Biochemist: How can a small helical binder grip a surface where greasy side chains lie among charges and exposed backbone, without burying a polar group unpaired? The target is a P27-family phage terminase small subunit from Brevundimonas.

Target sequence: MTINNAGYLKAPAQLSKQAKKVWSEQVKAQPEGYFTPADGPSLEALVTAICSLRDANRTLEENGSMYSVGSQGQLIIHPAARIQNDAIRLINQTSQRLAIDPTSRKAQSGQPADDDAGEIGGLLA

Starting binder, 64 residues: MSQEERYLKAALDLYEEILEAQRALAKALAEAGASPGAQRKQQREEDAFQRKYEATKREYEALD

Computed backbone of the complex, before any changes:
């Protein structure tokens, strides 16, 4: 993973055109040098999840419904809806890990407890 | 556009996309008669992103 002359982490060459566009948008949303090569795998995961979300949304729109018919004839939620939910969960997780979610950015302070709460004072009670 | 404005705008755009997807799913679950537990779980996930969206939107508008 390398950094370009403008100070932005370069997208992996194997990413699709869509994924490379999302990558560029994400790195440019942060100051130059915010992402290091160590962030590459997490950023790739984020970008891939965003693309999966968009692909799932398109599939559901083309299907015209969030439903599909199961093998027994029952109505079930379309498989693309599961993909959509998984992508949203992954977006949330990777955004927190990369500290690019505004709420996570304010909350990043390290672990508050080195041990279980109260066990330092196990004799204090 | 400042770096902070660009950052907040990118977050808002993504949250809007997520919330649209979540609202469509919530409607589909209700129409399909999904269990109350499944609907509450979906609502909790949507509420979390709605709070993120609203907080981020306030910050973004404060820059304008």
């Amino acid at each position: 993973m390398t950094i370009n002359n403008a100070g932005y982490l370069k997208a992996p060459a194997q990413l699709s055109k869509q994924a490379k566009k999302v990558w560029s948008e994400q790195v440019k949303a942060q100051p130059e040098g915010y992402f290091t090569p160590a962030d590459g795998p997490s950023l790739e995961a984020l970008v891939t999840a965003i693309c999966s979300l968009r692909d799932a949304n398109r599939t559901l729109e083309e299907n015209g419904s969030m439903y599909s018919v199961g093998s027994q004839g029952q109505l079930i939620i379309h498989p693309a809806a599961r993909i959509q939910n998984d992508a949203i969960r992954l977006i949330n997780q990777t955004s927190q890990r990369l500290a690019i979610d505004p709420t996570s950015r304010k909350a990043q302070s390290g672990q508050p407890a080195d041990d279980d709460a109260g066990e330092i004072g196990g004799l204090l009670a | 556009m400042s770096q902070e404005e660009r950052y907040l705008k990118a977050a808002l755009d993504l949250y809007e996309e997520i919330l649209e997807a979540q609202r469509a799913l919530a409607k589909a679950l209700a129409e399909a008669g999904a269990s109350p537990g499944a609907q509450r779980k979906q609502q909790r996930e949507e509420d979390a992103f709605q709070r993120k969206y609203e907080a981020t939107k306030r910050e973004y508008e404060a820059l304008d």

Structural biologist: All the structures and outcomes here are computed, and none comes from an assay. Each step alters the baseline, the best design so far. Swapped residues are the binder's, and the partners they touch are the target's.

Biochemist: Step one is Tyr7Phe/Ala10Gln/Tyr15Met, in the first helix. Tyr7 hydrogen-bonds to Arg105 and the Ile100 backbone, Ala10 grazes Ala29, and Tyr15 hydrogen-bonds to Asp101. Is predicted binding weaker, or stronger?

Structural biologist: Far weaker, the predictions say, with no reliable placement of the binder. Losing the tyrosine hydroxyls may matter, but no swap can be singled out.

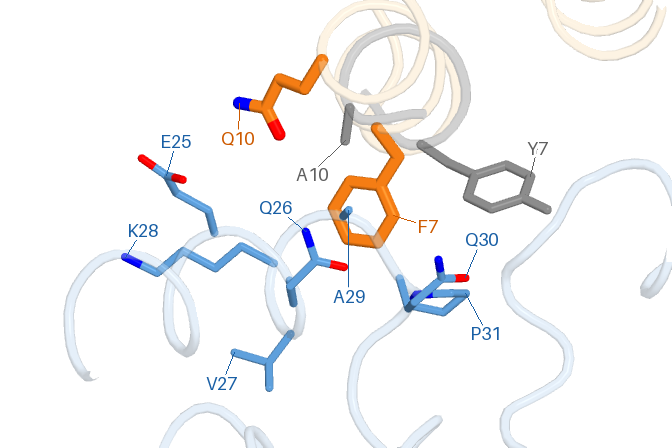
Tyr7Phe and Ala10Gln, overlaid on the earlier pose near target Ala29 and Gln30, with old side chains gray, new ones orange and target residues blue. Only one of the repeated predictions is pictured each time, with dashes for its possible hydrogen bonds; the description keeps to bonds found in a majority of the models.

Biochemist: Ala28 touches Met66 and Tyr67, with a backbone hydrogen bond to the latter. Is Ala28Asp worth pursuing?

Structural biologist: Yes, it is predicted to bind better and becomes the baseline. Asp28 lies against Ser65 and Met66 and hydrogen-bonds to the Met66 backbone, so a short polar group seems to suit this loop.

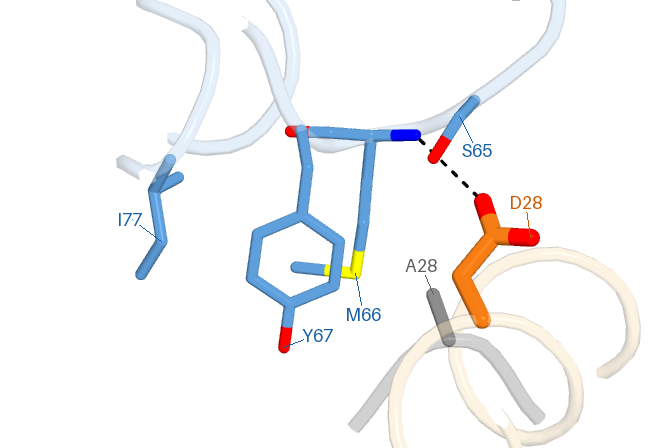
Ala28Asp beside target Ser65, Met66 and Tyr67.

Biochemist: Glu17 forms a salt bridge with Arg54. If Glu17Asp were adopted, would it be worth keeping?

Structural biologist: No, predicted binding falls sharply, and no convincing pose emerges. Aspartate keeps the charge but is a carbon shorter, perhaps too short in this setting.

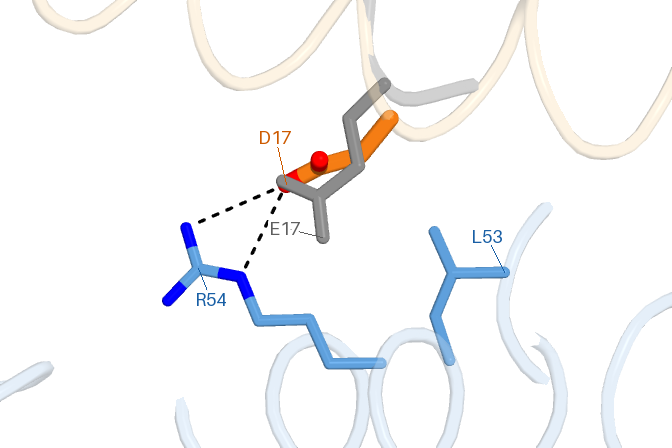
Glu17Asp near target Leu53 and Arg54.

Biochemist: Tyr7 nestles among Gln30, Ile100, Pro102 and Arg105. Is Tyr7Ser predicted to bind more weakly or more strongly?

Structural biologist: Much more weakly, according to the model. Serine hydrogen-bonds to Arg105, but the ring's contacts vanish, as does the bond from binder Tyr15 to Asp101. A hydroxyl alone apparently cannot fill this niche.

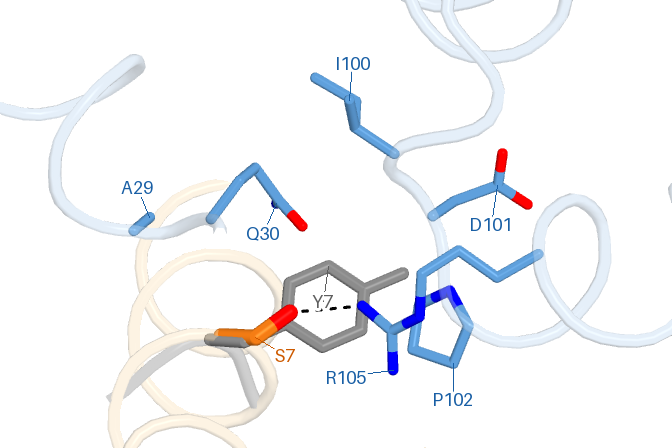
Tyr7Ser among target Gln30, Ile100, Pro102 and Arg105.

Biochemist: Leu29 rests against Met66. Is Leu29Tyr worth following up?

Structural biologist: No, it is computed to bind far worse, and its position becomes uncertain. The larger, rigid ring may not fit beside Met66.

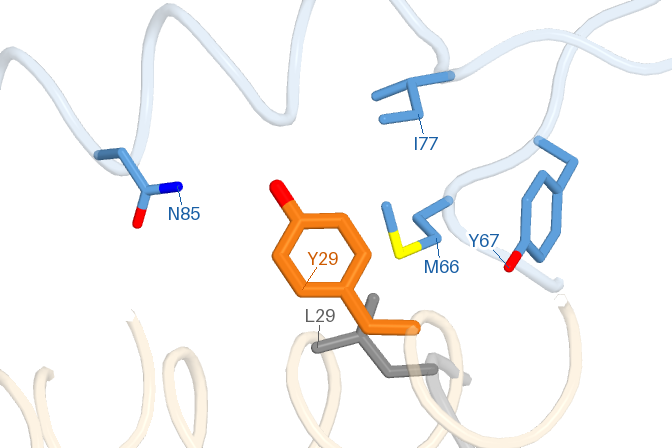
Leu29Tyr near target Met66, Tyr67 and Ile77.

Biochemist: Tyr15Phe removes the hydroxyl that bonds to Asp101. Would we keep it?

Structural biologist: No, expected binding drops steeply, with no dependable docking. Since only the hydroxyl differs, that hydrogen bond looks important.

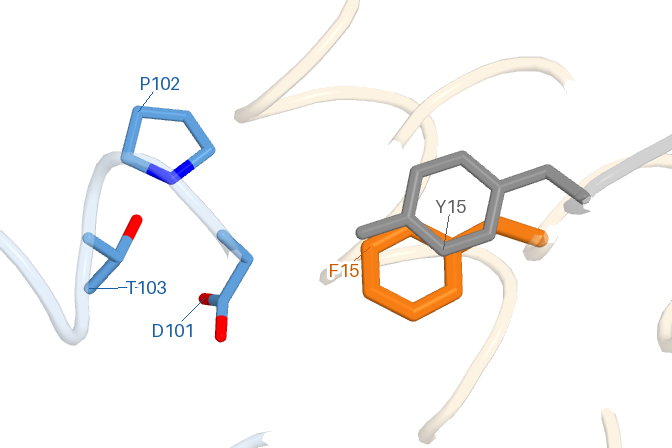
Tyr15Phe near target Asp101.

Biochemist: Next is Leu14Val/Ala24Arg/Leu25Gln. Leu14 touches Ile50 and Ile91, Ala24 has no stable partner, and Leu25 meets Met66 and Gln84. Does it come out weaker or stronger in the model?

Structural biologist: Far stronger, by prediction, and all three enter the baseline. Val14 only brushes the target, Arg24 forms a salt bridge with Glu61, and Gln25 keeps Met66 while hydrogen-bonding to Gln84 and Asn85. The added polar pairings plausibly help, though the credit belongs to the set.

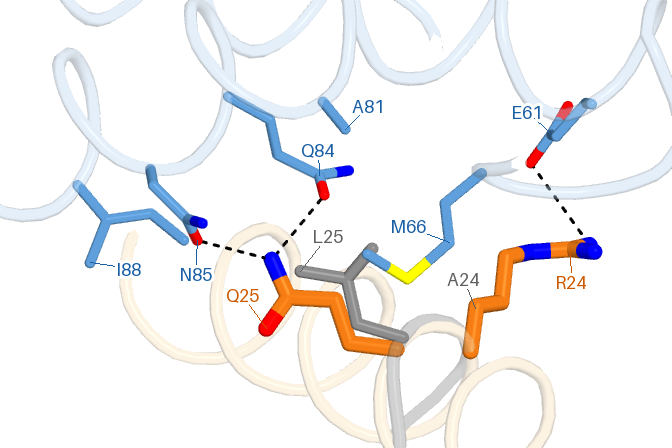
Leu25Gln and Ala24Arg near target Glu61, Met66, Gln84 and Asn85.

Biochemist: Leu29Ala/Glu45Val/Phe49Met reaches into the second helix. Leu29 contacts Met66, Glu45 has no lasting partner, and Phe49 covers Ile88 and Asn92. Worth pursuing?

Structural biologist: No, modelled binding is worse. Ala29 and Val45 meet the target's C-terminal tail, while Met49 only skims Asn92. The tail contacts may not repay the lost packing against Met66 and Ile88.

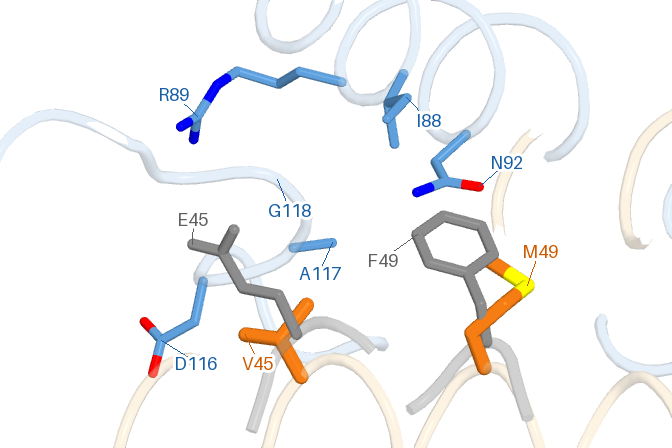
Glu45Val and Phe49Met near target Ile88, Asn92, Asp116 and Ala117.

Biochemist: Lys52 makes a salt bridge with Asp101 and touches Thr103. Would Lys52Asp be one to keep?

Structural biologist: No, predicted binding declines. Asp52 holds nothing steadily, and binder Tyr7 and Leu8 lose Pro102. Replacing attraction to Asp101 with like charge probably unsettles that loop's contacts.

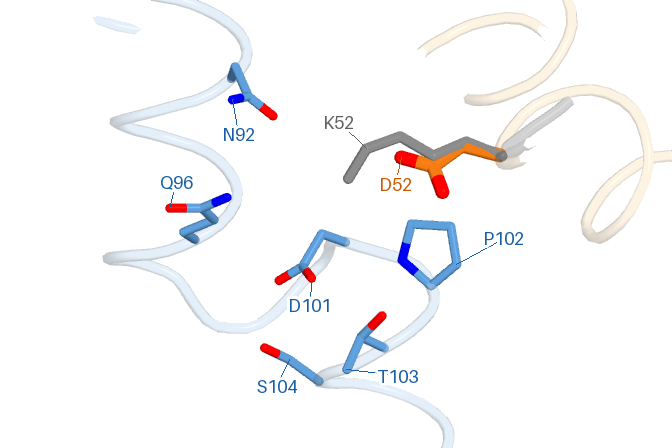
Lys52Asp near target Asp101 and Thr103.

Biochemist: Arg24 pairs with Glu61. Is Arg24Lys expected to weaken binding or strengthen it?

Structural biologist: Probably neither, so arginine stays. Lysine hardly reaches Glu61, which suggests that this salt bridge is dispensable.

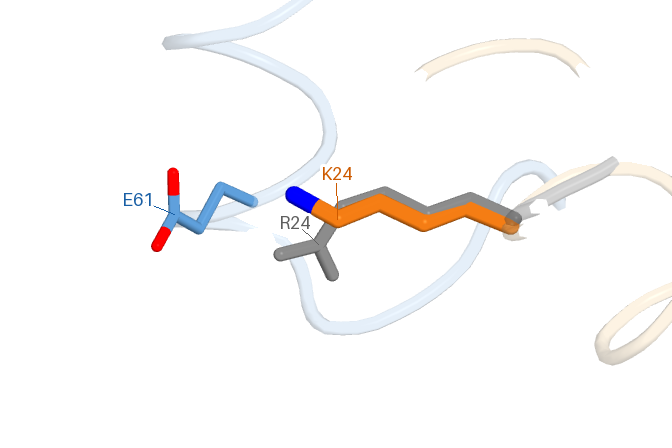
Arg24Lys near target Glu61.

Biochemist: Now Ala21Gly/Asp28Ser/Leu29Glu. Ala21 touches Gln84, Asp28 bonds to the Met66 backbone, and Leu29 leans on Met66. Is this worth pursuing?

Structural biologist: No, it is expected to bind far worse. Ser28 keeps the backbone bond, but Gly21 makes only glancing contact and Glu29 has no steady partner. The binder shifts, and its Tyr15 loses Asp101. Helix loosening by glycine and lost nonpolar contact could both contribute.

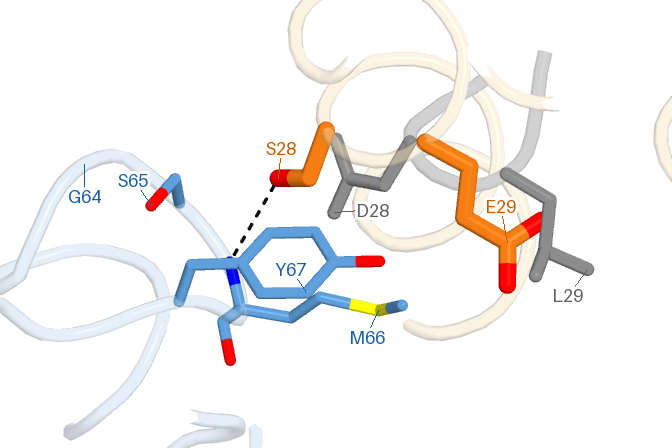
Asp28Ser and Leu29Glu beside target Ser65, Met66 and Tyr67.

Biochemist: Glu17Asp comes up again, with Glu17 still paired to Arg54. Would it be worth keeping on the present baseline?

Structural biologist: Yes, predicted binding improves, and it is carried forward. Asp17 keeps the salt bridge, touches Leu53 and makes a backbone hydrogen bond to Asn57. Binder Val14 also settles against Ile50, and Arg24 against Leu60. The intervening swaps at 14, 24 and 25 may let the helix sit where a shorter acid suffices.

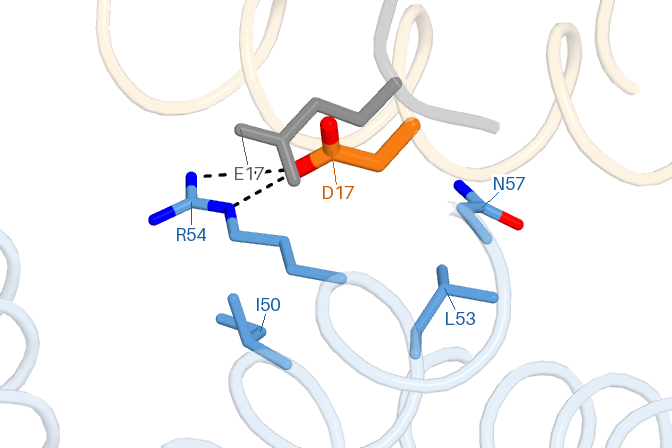
Glu17Asp among target Leu53, Arg54 and Asn57.

Biochemist: Gln3 hydrogen-bonds to the backbone of Lys28, Ala29 and Gln30. Is computed binding weaker or stronger with Gln3Leu?

Structural biologist: Most likely about equal, and the baseline stands. Leucine lies against Ala29, Gln30 and Pro31, perhaps trading hydrogen bonds for comparable nonpolar contact.

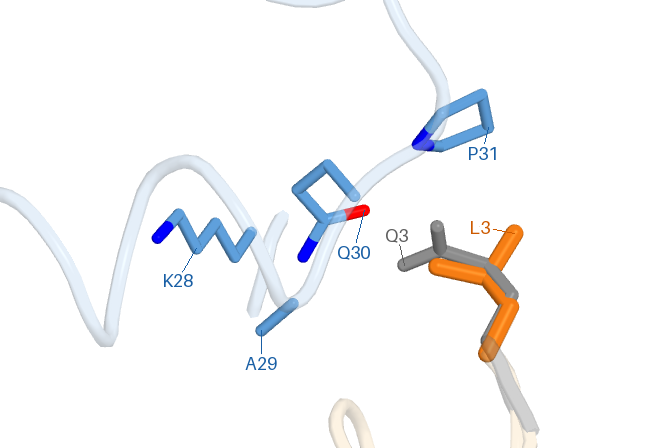
Gln3Leu beside target Ala29, Gln30 and Pro31.

Biochemist: Glu59 has a salt bridge to Lys106. Is Glu59Met worth pursuing?

Structural biologist: Not for binding, which is essentially unchanged in the model. Methionine touches Pro102, Thr103 and Lys106, possibly offsetting the lost charge pair.

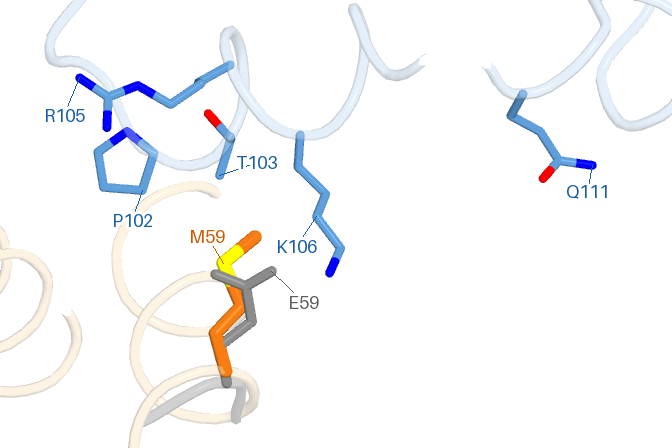
Glu59Met near target Pro102, Thr103 and Lys106.

Biochemist: Phe49 sits over Ile88 and Asn92. Would Phe49Trp merit keeping?

Structural biologist: Not especially, as computed binding barely changes. Tryptophan meets the same partners, so the larger ring seems to add nothing useful.

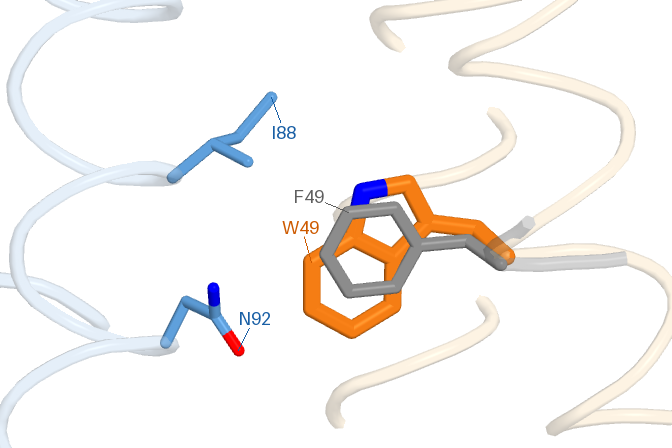
Phe49Trp beside target Ile88 and Asn92.

Biochemist: Arg24 now lies against Leu60 and hydrogen-bonds to the Gly64 backbone. Is Arg24Gly predicted to be weaker or stronger?

Structural biologist: Far weaker, in all likelihood. Glycine keeps neither contact, and binder Leu8 and Asp17 lose packing elsewhere. Given that lysine was tolerated earlier, a long, helix-friendly side chain may matter more than any particular bond.

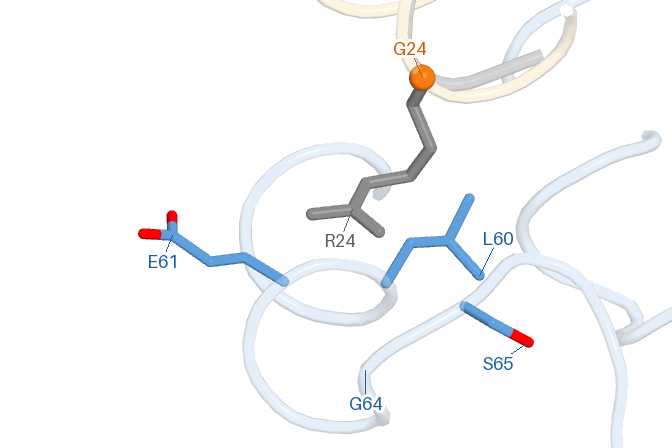
Arg24Gly near target Leu60, Glu61 and Gly64.

Biochemist: Glu20 touches Asn57. Is Glu20Leu worth taking further?

Structural biologist: Not for binding, predicted to be about the same. Leucine also touches Asn57, although binder Arg24 loses Leu60. The charge at 20 appears unnecessary.

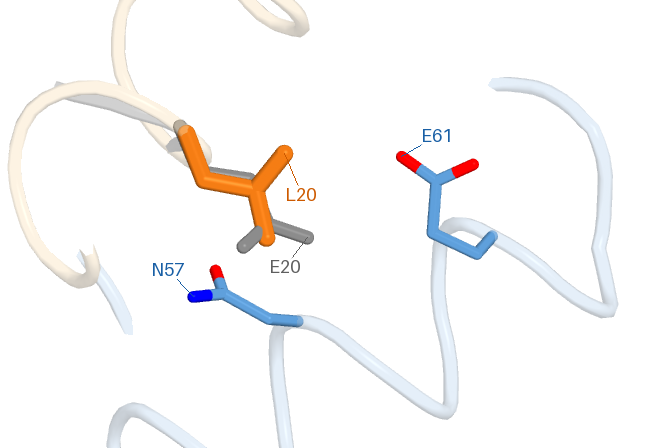
Glu20Leu near target Asn57 and Glu61.

Biochemist: Which design comes out best overall?

Structural biologist: The one carrying Leu14Val/Glu17Asp/Ala24Arg/Leu25Gln/Ala28Asp. It has a confidently modelled interface and is predicted to bind far better than the start.

Final binder: MSQEERYLKAALDVYEDILEAQRRQAKDLAEAGASPGAQRKQQREEDAFQRKYEATKREYEALD

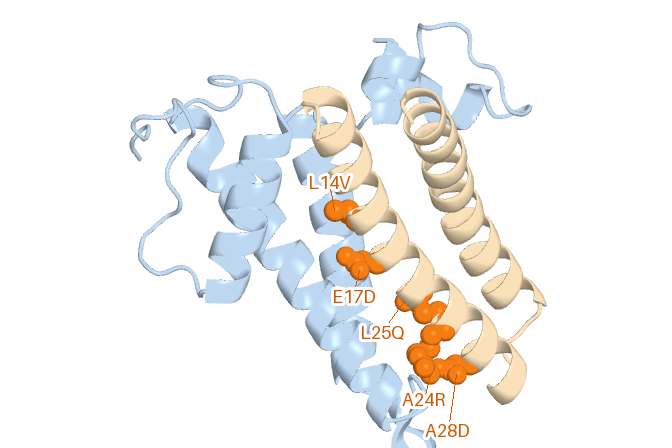
The final complex, with the target pale blue, the binder pale orange and side chains that differ from the start as orange spheres.

Biochemist: So what does this target want from a binder?

Structural biologist: Around the target's Ile100 to Pro102, the predictions favor a tyrosine ring at binder position 7, a tyrosine hydroxyl at 15 and a positive charge at 52, the last two facing Asp101. In the middle, they favor an acid at 17 facing Arg54, with aspartate preferred only alongside the combination of Val14, Arg24 and Gln25. Toward the target's Met66 loop, they favor a long side chain at 24, aspartate at 28 to bond with the backbone, and leucine left at 29. Either phenylalanine or tryptophan serves at 49, while 3, 20 and 59 accept nonpolar replacements without gain. They argue against serine at 7, phenylalanine at 15, glycine at 24, tyrosine at 29 and an acid at 52.